User: The target is glutathione S-transferase: MSIIFHITRCEQWENAKLEGVYRGDTLDSEGFVHCSTSKQIVKVANTLFRSQKGLVLLSIETGRVQSEIRYEGAEGSELYPHIYGPLNINAVVKVIDFEPAKNGMFVPPKGIRQSRHKPPCSGRGH

The starting nanobody is: EVQLLESGGGEVQPGGSLRLSCAASGFTFSSYPMSWYRQAPGKQREWVSVILSDGTTFYAESVKGRFTISRDNAKNTLYLQMSSLRAEDTAVYYCAKLEFVGPRGVRRYWGQGTLVTVKP

In silico complex, binder last:
């Protein structure tokens, strides 16, 4: 079993929990959900999400994902995981707040630094 | 340079069938994912289906079980077989060549579109 990651807005994750499935912004427009490996996630965050607040990082266990996962990318470039379908939320095994540092850049998450008394999205989502 | 020409659109009654074709040129057809999109009046263009270079297919939930995407690499042609058509399938259908670029980049090259009208 391996872990892949998806960056999304806190609001989108909260809605997905209510609906029982996560579709993200790109499933209807592109046909798949964009994901990253552990080696890719900080680069993706700093390339596409720099200075954005209110994000969460979803840790996804590939063995629990019901939709097909394909690793795809430009010829000669590294491959990224794509989930071709809705993401069943029980495949998401960990969710953490994913906030940029003061300079707007993201760093690798350390996992357990989050307090049990402060669930993801605690400053949002009433 | 990339050229995509759709055909096969027309009027059909609910429950009817149509087969769309897309003639492709200006690139190595077999090496790229190919996709169908559609755009209803006043709506955003939406993804319908994709066929990858290895033949693997995926469908939007709204068309799954009714539409079949296929490709003929010898003829550089993409197809969409549509059946059990409904009024909400009325749209201009677009063929697209897909290129993955960067971490989340998908570049799309579009055809001119072919109109499908499902008359009640």
């Amino acid at each position: 079993m391996s872990i892949i990651f998806h960056i999304t807005r806190c609001e989108q994750w909260e809605n997905a929990k209510l609906e029982g499935v996560y579709r993200g912004d790109t499933l209807d427009s592109e046909g798949f959900v964009h994901c990253s490996t552990s080696k890719q996630i900080v680069k993706v965050a700093n390339t596409l999400f720099r200075s954005q607040k209110g994000l969460v990082l979803l840790s996804i266990e590939t063995g629990r994902v019901q939709s097909e996962i394909r690793y795809e990318g430009a010829e000669g470039s590294e491959l990224y995981p794509h989930i071709y379908g809705p993401l069943n939320i029980n495949a998401v095994v960990k969710v953490i707040d994913f906030e940029p540092a003061k300079n707007g850049m993201f760093v690798p998450p350390k996992g357990i630094r989050q307090s049990r008394h402060k669930p993801p999205c605690s400053g949002r989502g009433h | 340079e990339v050229q995509l020409l759709e055909s096969g659109g027309g009027e059909v009654q609910p429950g009817g069938s149509l087969r769309l074709s897309c003639a492709a040129s200006g690139f190595t057809f077999s090496s790229y994912p190919m996709s169908w999109y559609r755009q209803a009046p006043g709506k955003q263009r939406e993804w319908v289906s994709v066929i990858l270079s290895d033949g693997t297919t995926f469908y939007a939930e709204s068309v799954k079980g009714r539409f079949t995407i296929s490709r003929d690499n010898a003829k550089n042609t993409l197809y969409l077989q549509m059946s059990s058509l409904r009024a909400e399938d009325t749209a201009v259908y677009y063929c697209a060549k897909l290129e993955f670029v960067g971490p989340r980049g998908v570049r799309r090259y579009w055809g001119q579109g072919t109109l499908v009208t499902v008359k009640p």

Advisor: Every structure and binding outcome discussed here is computed rather than measured.

User: Numbering each chain sequentially, what do the binder mutations p.Leu52Val and p.Asp54Gln do to the strength of the complex?

Advisor: They are predicted to weaken it. Both CDR2 positions meet target Arg70. Valine still rests against it, but neutral glutamine offers only a hydrogen bond where aspartate forms a salt bridge. That loss may outweigh new CDR3 contacts with target Ser29 and Glu30.

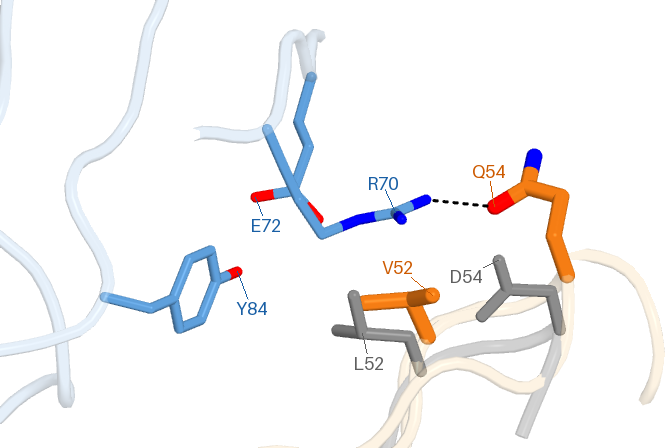
Mutations p.Leu52Val and p.Asp54Gln, old side chains gray and new orange, with target Arg70, Glu72 and Tyr84 in blue. The close-ups each come from a single predicted structure, whose polar contacts are dashed; the text follows the consensus of the predictions, so the two can differ.

User: Briefly describe the binding consequence of p.Gly102Ser with p.Arg104Phe.

Advisor: A steep predicted decline. In the starting CDR3, Gly102 grazes target Tyr80 and Arg104 lies against target His34 and Leu48. The candidate has no reliable placement, so contacts cannot show which mutation hurts.

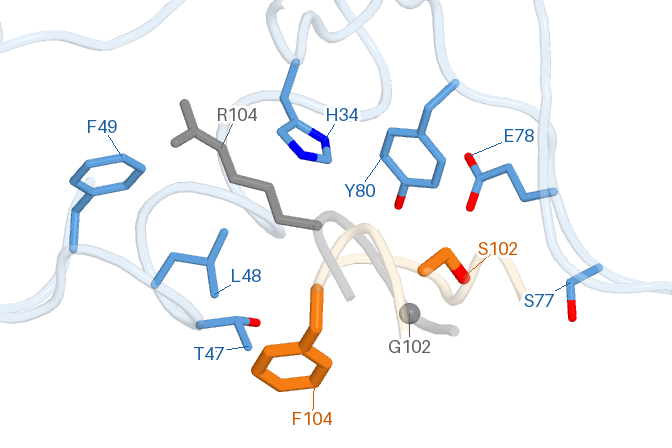
Mutations p.Arg104Phe and p.Gly102Ser with target His34, Leu48 and Tyr80.

User: Do p.Phe58Met and p.Arg104Trp strengthen the binder's hold?

Advisor: No, predicted binding gets far weaker, with no trustworthy pose. Methionine removes the CDR2 ring that sits against target Glu68, Arg70 and Tyr84, while tryptophan replaces a flexible, charged chain with rigid bulk. Either could be responsible.

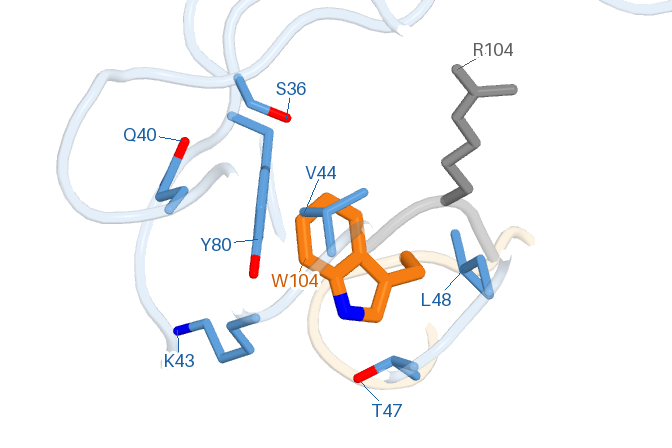
Mutation p.Arg104Trp, laid onto the earlier pose, with target Val44, Leu48 and Tyr80.

User: What do p.Asp54Gln and p.Phe100Tyr do to the complex?

Advisor: They greatly weaken it in the prediction, leaving its geometry uncertain. Phe100 in CDR3 normally nestles among target Phe32, Glu72, Gly73 and His82, where an added hydroxyl may fit poorly. The charge that pairs with target Arg70 also disappears.

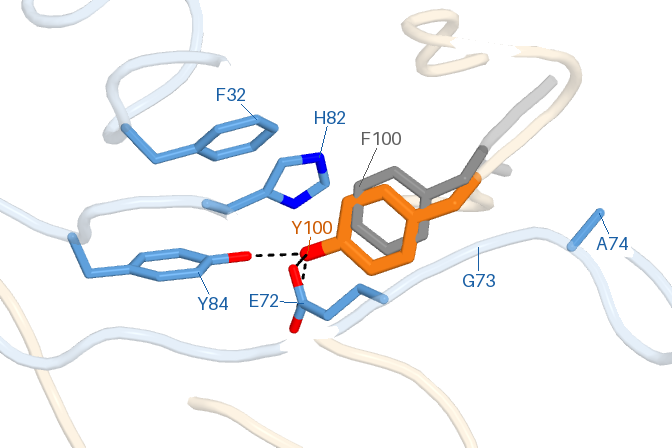
Mutation p.Phe100Tyr with target Phe32, Glu72 and His82.

User: Sum up the effect of p.Val50Phe with p.Phe100Ser.

Advisor: A large computed decline, without a dependable pose. Serine probably cannot fill the space that binder Phe100 occupies, and phenylalanine may crowd CDR2 position 50, where valine just brushes target Tyr84.

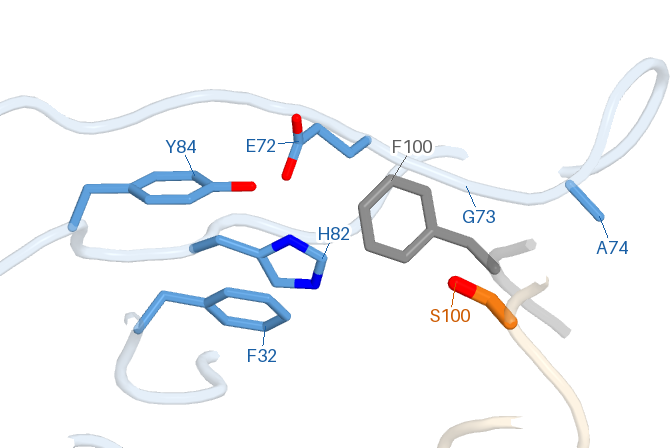
Mutation p.Phe100Ser, laid onto the earlier pose, with target Phe32 and His82.

User: Does p.Thr56Ser with p.Phe100Tyr tighten binding?

Advisor: No, binding is expected to be far weaker, and the placement is unresolved. Thr56 in CDR2 hydrogen-bonds to target Arg70, and serine keeps the necessary hydroxyl. Suspicion therefore falls again on the tyrosine, although it is not tested alone.

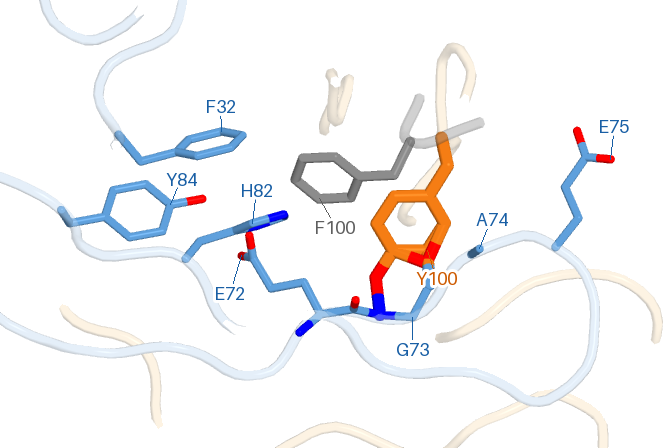
Mutation p.Phe100Tyr with target Phe32, Gly73 and His82.

User: How do p.Phe58Met and p.Arg104Tyr affect the complex's strength?

Advisor: They sharply reduce its predicted strength. The binder gives up both the ring against target Arg70 and Tyr84 and the arginine against target His34 and Leu48. With no credible pose, the two effects cannot be separated.

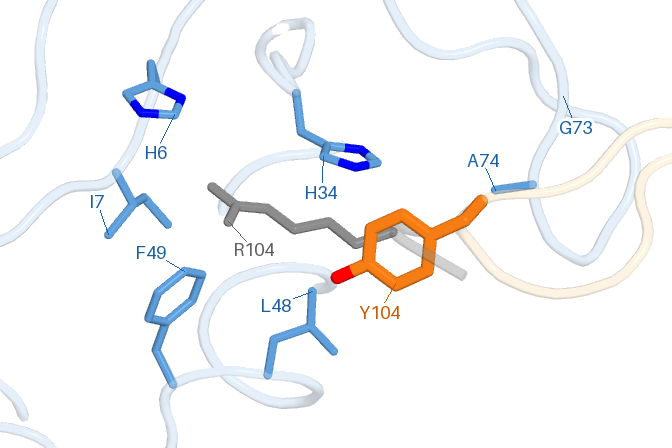
Mutation p.Arg104Tyr with target His34, Leu48 and Phe49.

User: What is predicted for p.Asp54Lys with p.Gly102Ile?

Advisor: Decline. Binder Lys54 makes no lasting contact, plausibly because target Arg70 repels it, and binder Thr56 loses its hydrogen bond to that arginine too. The isoleucine reaches target Ala74 and Ser77, and binder Pro103 shifts from target Tyr80 to Leu48, but the CDR3 gains apparently do not compensate.

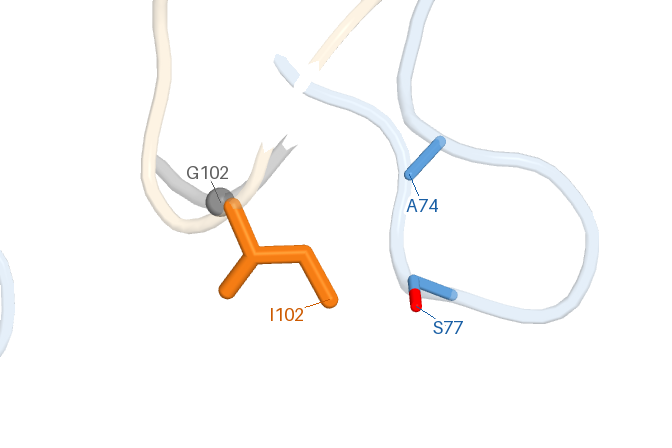
Mutation p.Gly102Ile with target Ala74 and Ser77.

User: Do p.Asp54Gly and p.Phe100Asn improve the grip?

Advisor: No, modelled binding is far weaker, with no settled arrangement. Glycine cannot form the salt bridge to target Arg70, and small, polar asparagine is probably a poor substitute for a ring against target Phe32 and His82.

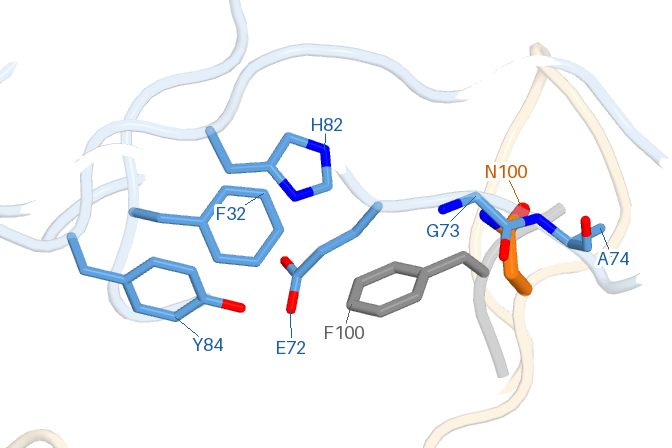
Mutation p.Phe100Asn, laid onto the earlier pose, with target Phe32 and His82.

User: What do p.Leu52His and p.Gly102Ser do to binding strength?

Advisor: They are predicted to increase it, and this candidate becomes the running best. Histidine keeps leucine's packing against target Arg70, and its polar ring adds a hydrogen bond to target Tyr84. The serine only skims target Ala74 and Ser77.

Nearby, binder Pro103 gains a backbone hydrogen bond to target Tyr80, binder Val106 meets target Phe32, and binder Arg108 bonds to the backbone of target Ser29, though binder Trp47 loses its contact with that residue. Either mutation could contribute.

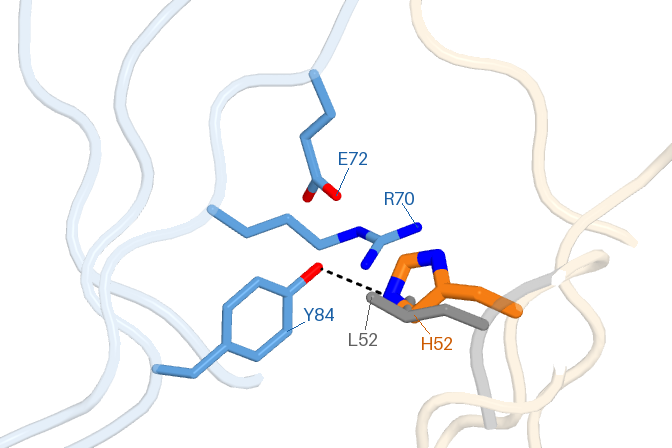
Mutation p.Leu52His with target Arg70, Glu72 and Tyr84.

User: Briefly, what follows from adding p.His52Asn and p.Arg108Tyr?

Advisor: A large predicted decline, with no reliable pose. Asparagine may be too short to reach target Tyr84, and tyrosine may not reproduce the CDR3 arginine's hydrogen bond to the backbone of target Ser29.

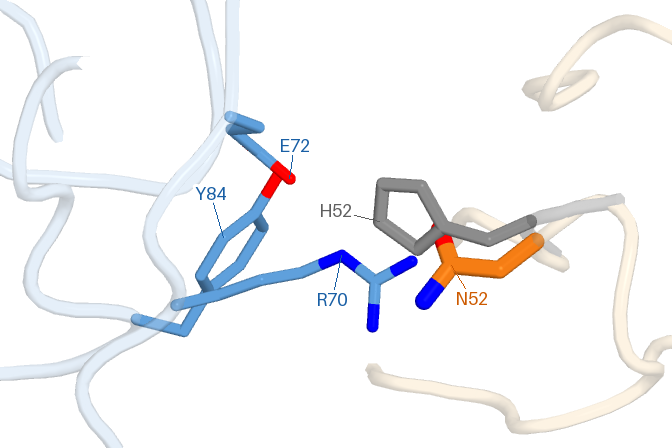
Mutation p.His52Asn, laid onto the earlier pose, with target Arg70 and Tyr84.

User: Do p.His52Tyr and p.Asp54Trp strengthen the hold?

Advisor: No, computed binding is far weaker, and the binder's position is uncertain. Two larger rings may crowd target Arg70, and tryptophan has no negative charge to pair with it.

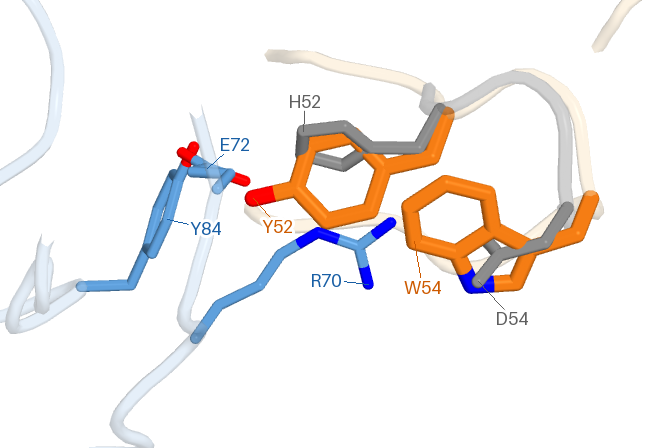
Mutations p.His52Tyr and p.Asp54Trp, laid onto the earlier pose, with target Arg70 and Tyr84.

User: What do p.Val101Leu and p.Arg104Tyr do to the complex?

Advisor: They strengthen it in the prediction, and both join the running best. Binder Arg104 lies against target His34, Val44 and Leu48. Tyrosine keeps those contacts, adds target Cys35 and Tyr80, and hydrogen-bonds to target Ser36 and the Cys35 backbone, although binder Pro103 loses its bond to target Tyr80.

A ring tipped with a hydroxyl seems suited to this partly greasy, partly polar site. Binder position 101 only grazes target Ala74 either way, so tyrosine is the likelier contributor, though it is not isolated. Its earlier poor showing may reflect the accompanying p.Phe58Met or the different background.

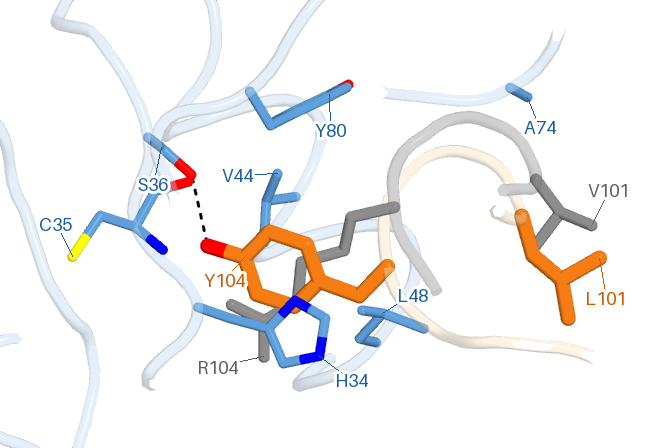
Mutations p.Arg104Tyr and p.Val101Leu with target His34, Cys35, Ser36 and Ala74.

User: Give a one-word prediction for p.Asp54Glu with p.Val106Thr.

Advisor: Decline. Glutamate preserves the salt bridge to target Arg70, which trades a hydrogen bond from binder Thr56 for one from binder His52. In CDR3, polar threonine hardly reaches target Phe32, where valine packs, and framework Tyr37 loses its bond to the backbone of target Ser29. These last two losses may explain the result.

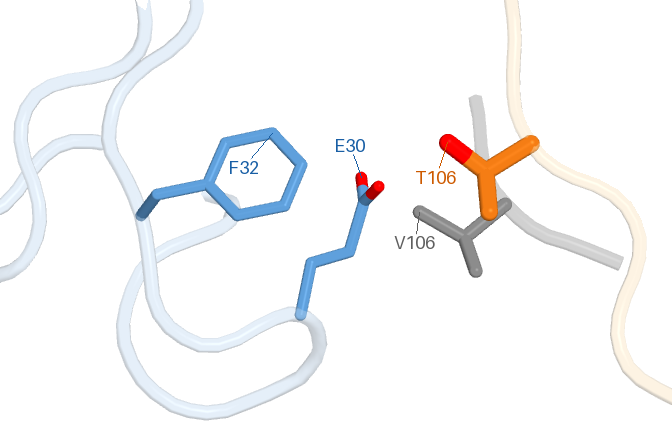
Mutation p.Val106Thr with target Glu30 and Phe32.

User: Does p.His52Leu with p.Ser102Gly tighten binding?

Advisor: No, predicted binding gets weaker. Restoring these starting residues removes the hydrogen bond to target Tyr84, as well as those from binder Tyr104 and Arg108 to the target backbone. The histidine and serine, as a pair, appear to support contacts beyond their own.

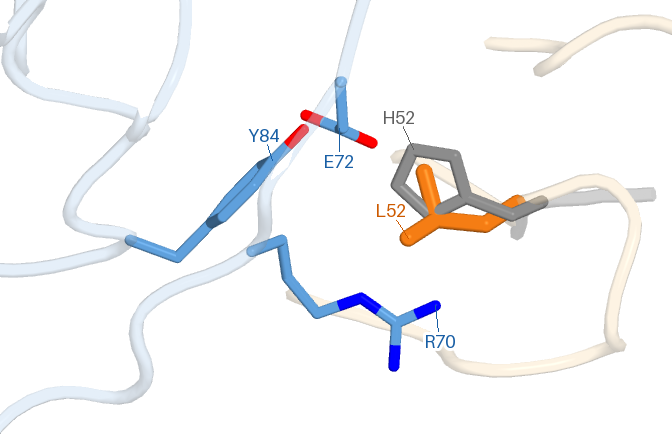
Mutation p.His52Leu with target Arg70, Glu72 and Tyr84.

User: What do p.Asp54Glu and p.Gly105Pro do to the complex's strength?

Advisor: Nothing notable is predicted, so the running best stays. Glutamate again pairs with target Arg70, and binder His52 again replaces Thr56 in bonding to it. Proline gives up glycine's faint contacts with target Glu30 and His34, and binder Arg108 releases target Ser29. The longer acid thus looks tolerable, which points toward p.Val106Thr in the earlier pairing.

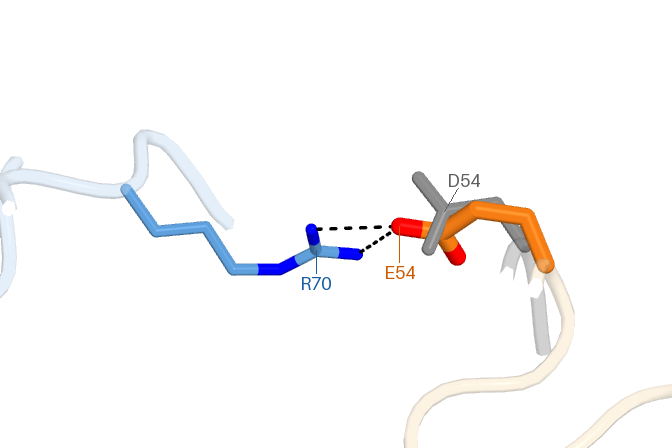
Mutation p.Asp54Glu with target Arg70.

User: Sum up the consequence of p.Pro33Ala with p.Val106Thr.

Advisor: A predicted decline. Position 33 in CDR1 has no stable target contact either way. Threonine exchanges packing against target Phe32 for a hydrogen bond to target Glu30, while binder Tyr104 loses its bonds to target Cys35 and Ser36. The new polar contact may draw the loop out of position.

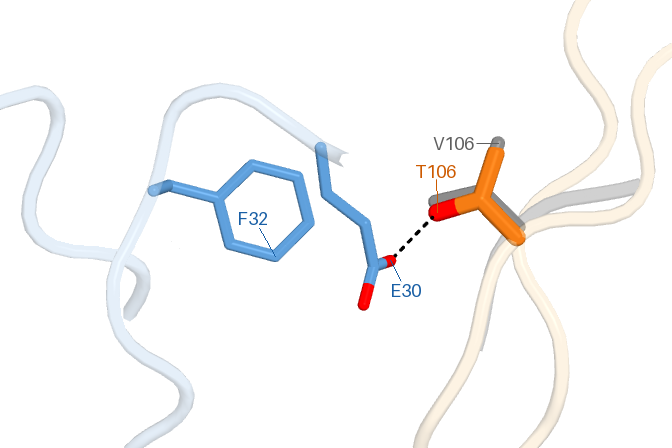
Mutation p.Val106Thr with target Glu30 and Phe32.

User: Do p.Ser102Gly and p.Val106Thr strengthen the binder's hold?

Advisor: No, it is expected to be far weaker. Threonine again leaves target Phe32, binder Pro103 loses target Thr47, and binder Tyr104 loses target Cys35. A new salt bridge from binder Arg108 to target Glu30 does not make up the difference. Glycine's flexibility may loosen the loop further.

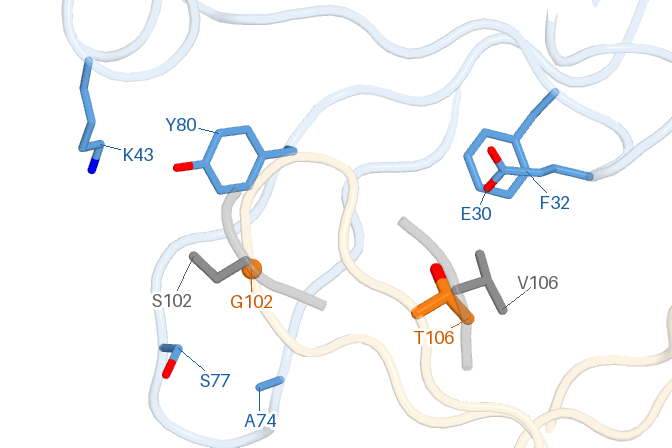
Mutations p.Val106Thr and p.Ser102Gly with target Glu30, Phe32 and Tyr80.

User: Which design is best overall?

Advisor: The candidate carrying p.Leu52His, p.Val101Leu, p.Gly102Ser and p.Arg104Tyr, which is predicted to bind far better than the start.

Its sequence is: EVQLLESGGGEVQPGGSLRLSCAASGFTFSSYPMSWYRQAPGKQREWVSVIHSDGTTFYAESVKGRFTISRDNAKNTLYLQMSSLRAEDTAVYYCAKLEFLSPYGVRRYWGQGTLVTVKP

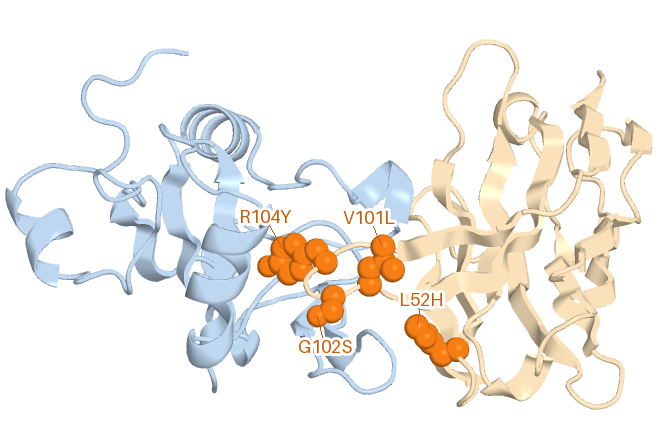
The final complex, target pale blue and binder pale orange, with side chains that differ from the start as orange spheres.

User: What does this target want from a binder?

Advisor: The predictions favor a CDR2 that surrounds target Arg70 with an acid at 54, a hydrogen-bonding Thr56, an aromatic Phe58 and a His52 that also bonds to target Tyr84. Framework Tyr37 and Trp47 hold the target backbone at Ser29 and Asp28.

In CDR3, they favor nonpolar Phe100 and Val106 against target Phe32, Pro103 and Tyr104 against target Val44, Leu48 and Tyr80, and hydrogen bonds from binder Tyr104 and Arg108. Binder Ser102 is favored alongside His52.

They argue against removing the binder's negative charge at 54, replacing its phenylalanines at 58 and 100, or putting threonine at 106. Because the mutations come in pairs, each single-position preference remains an inference.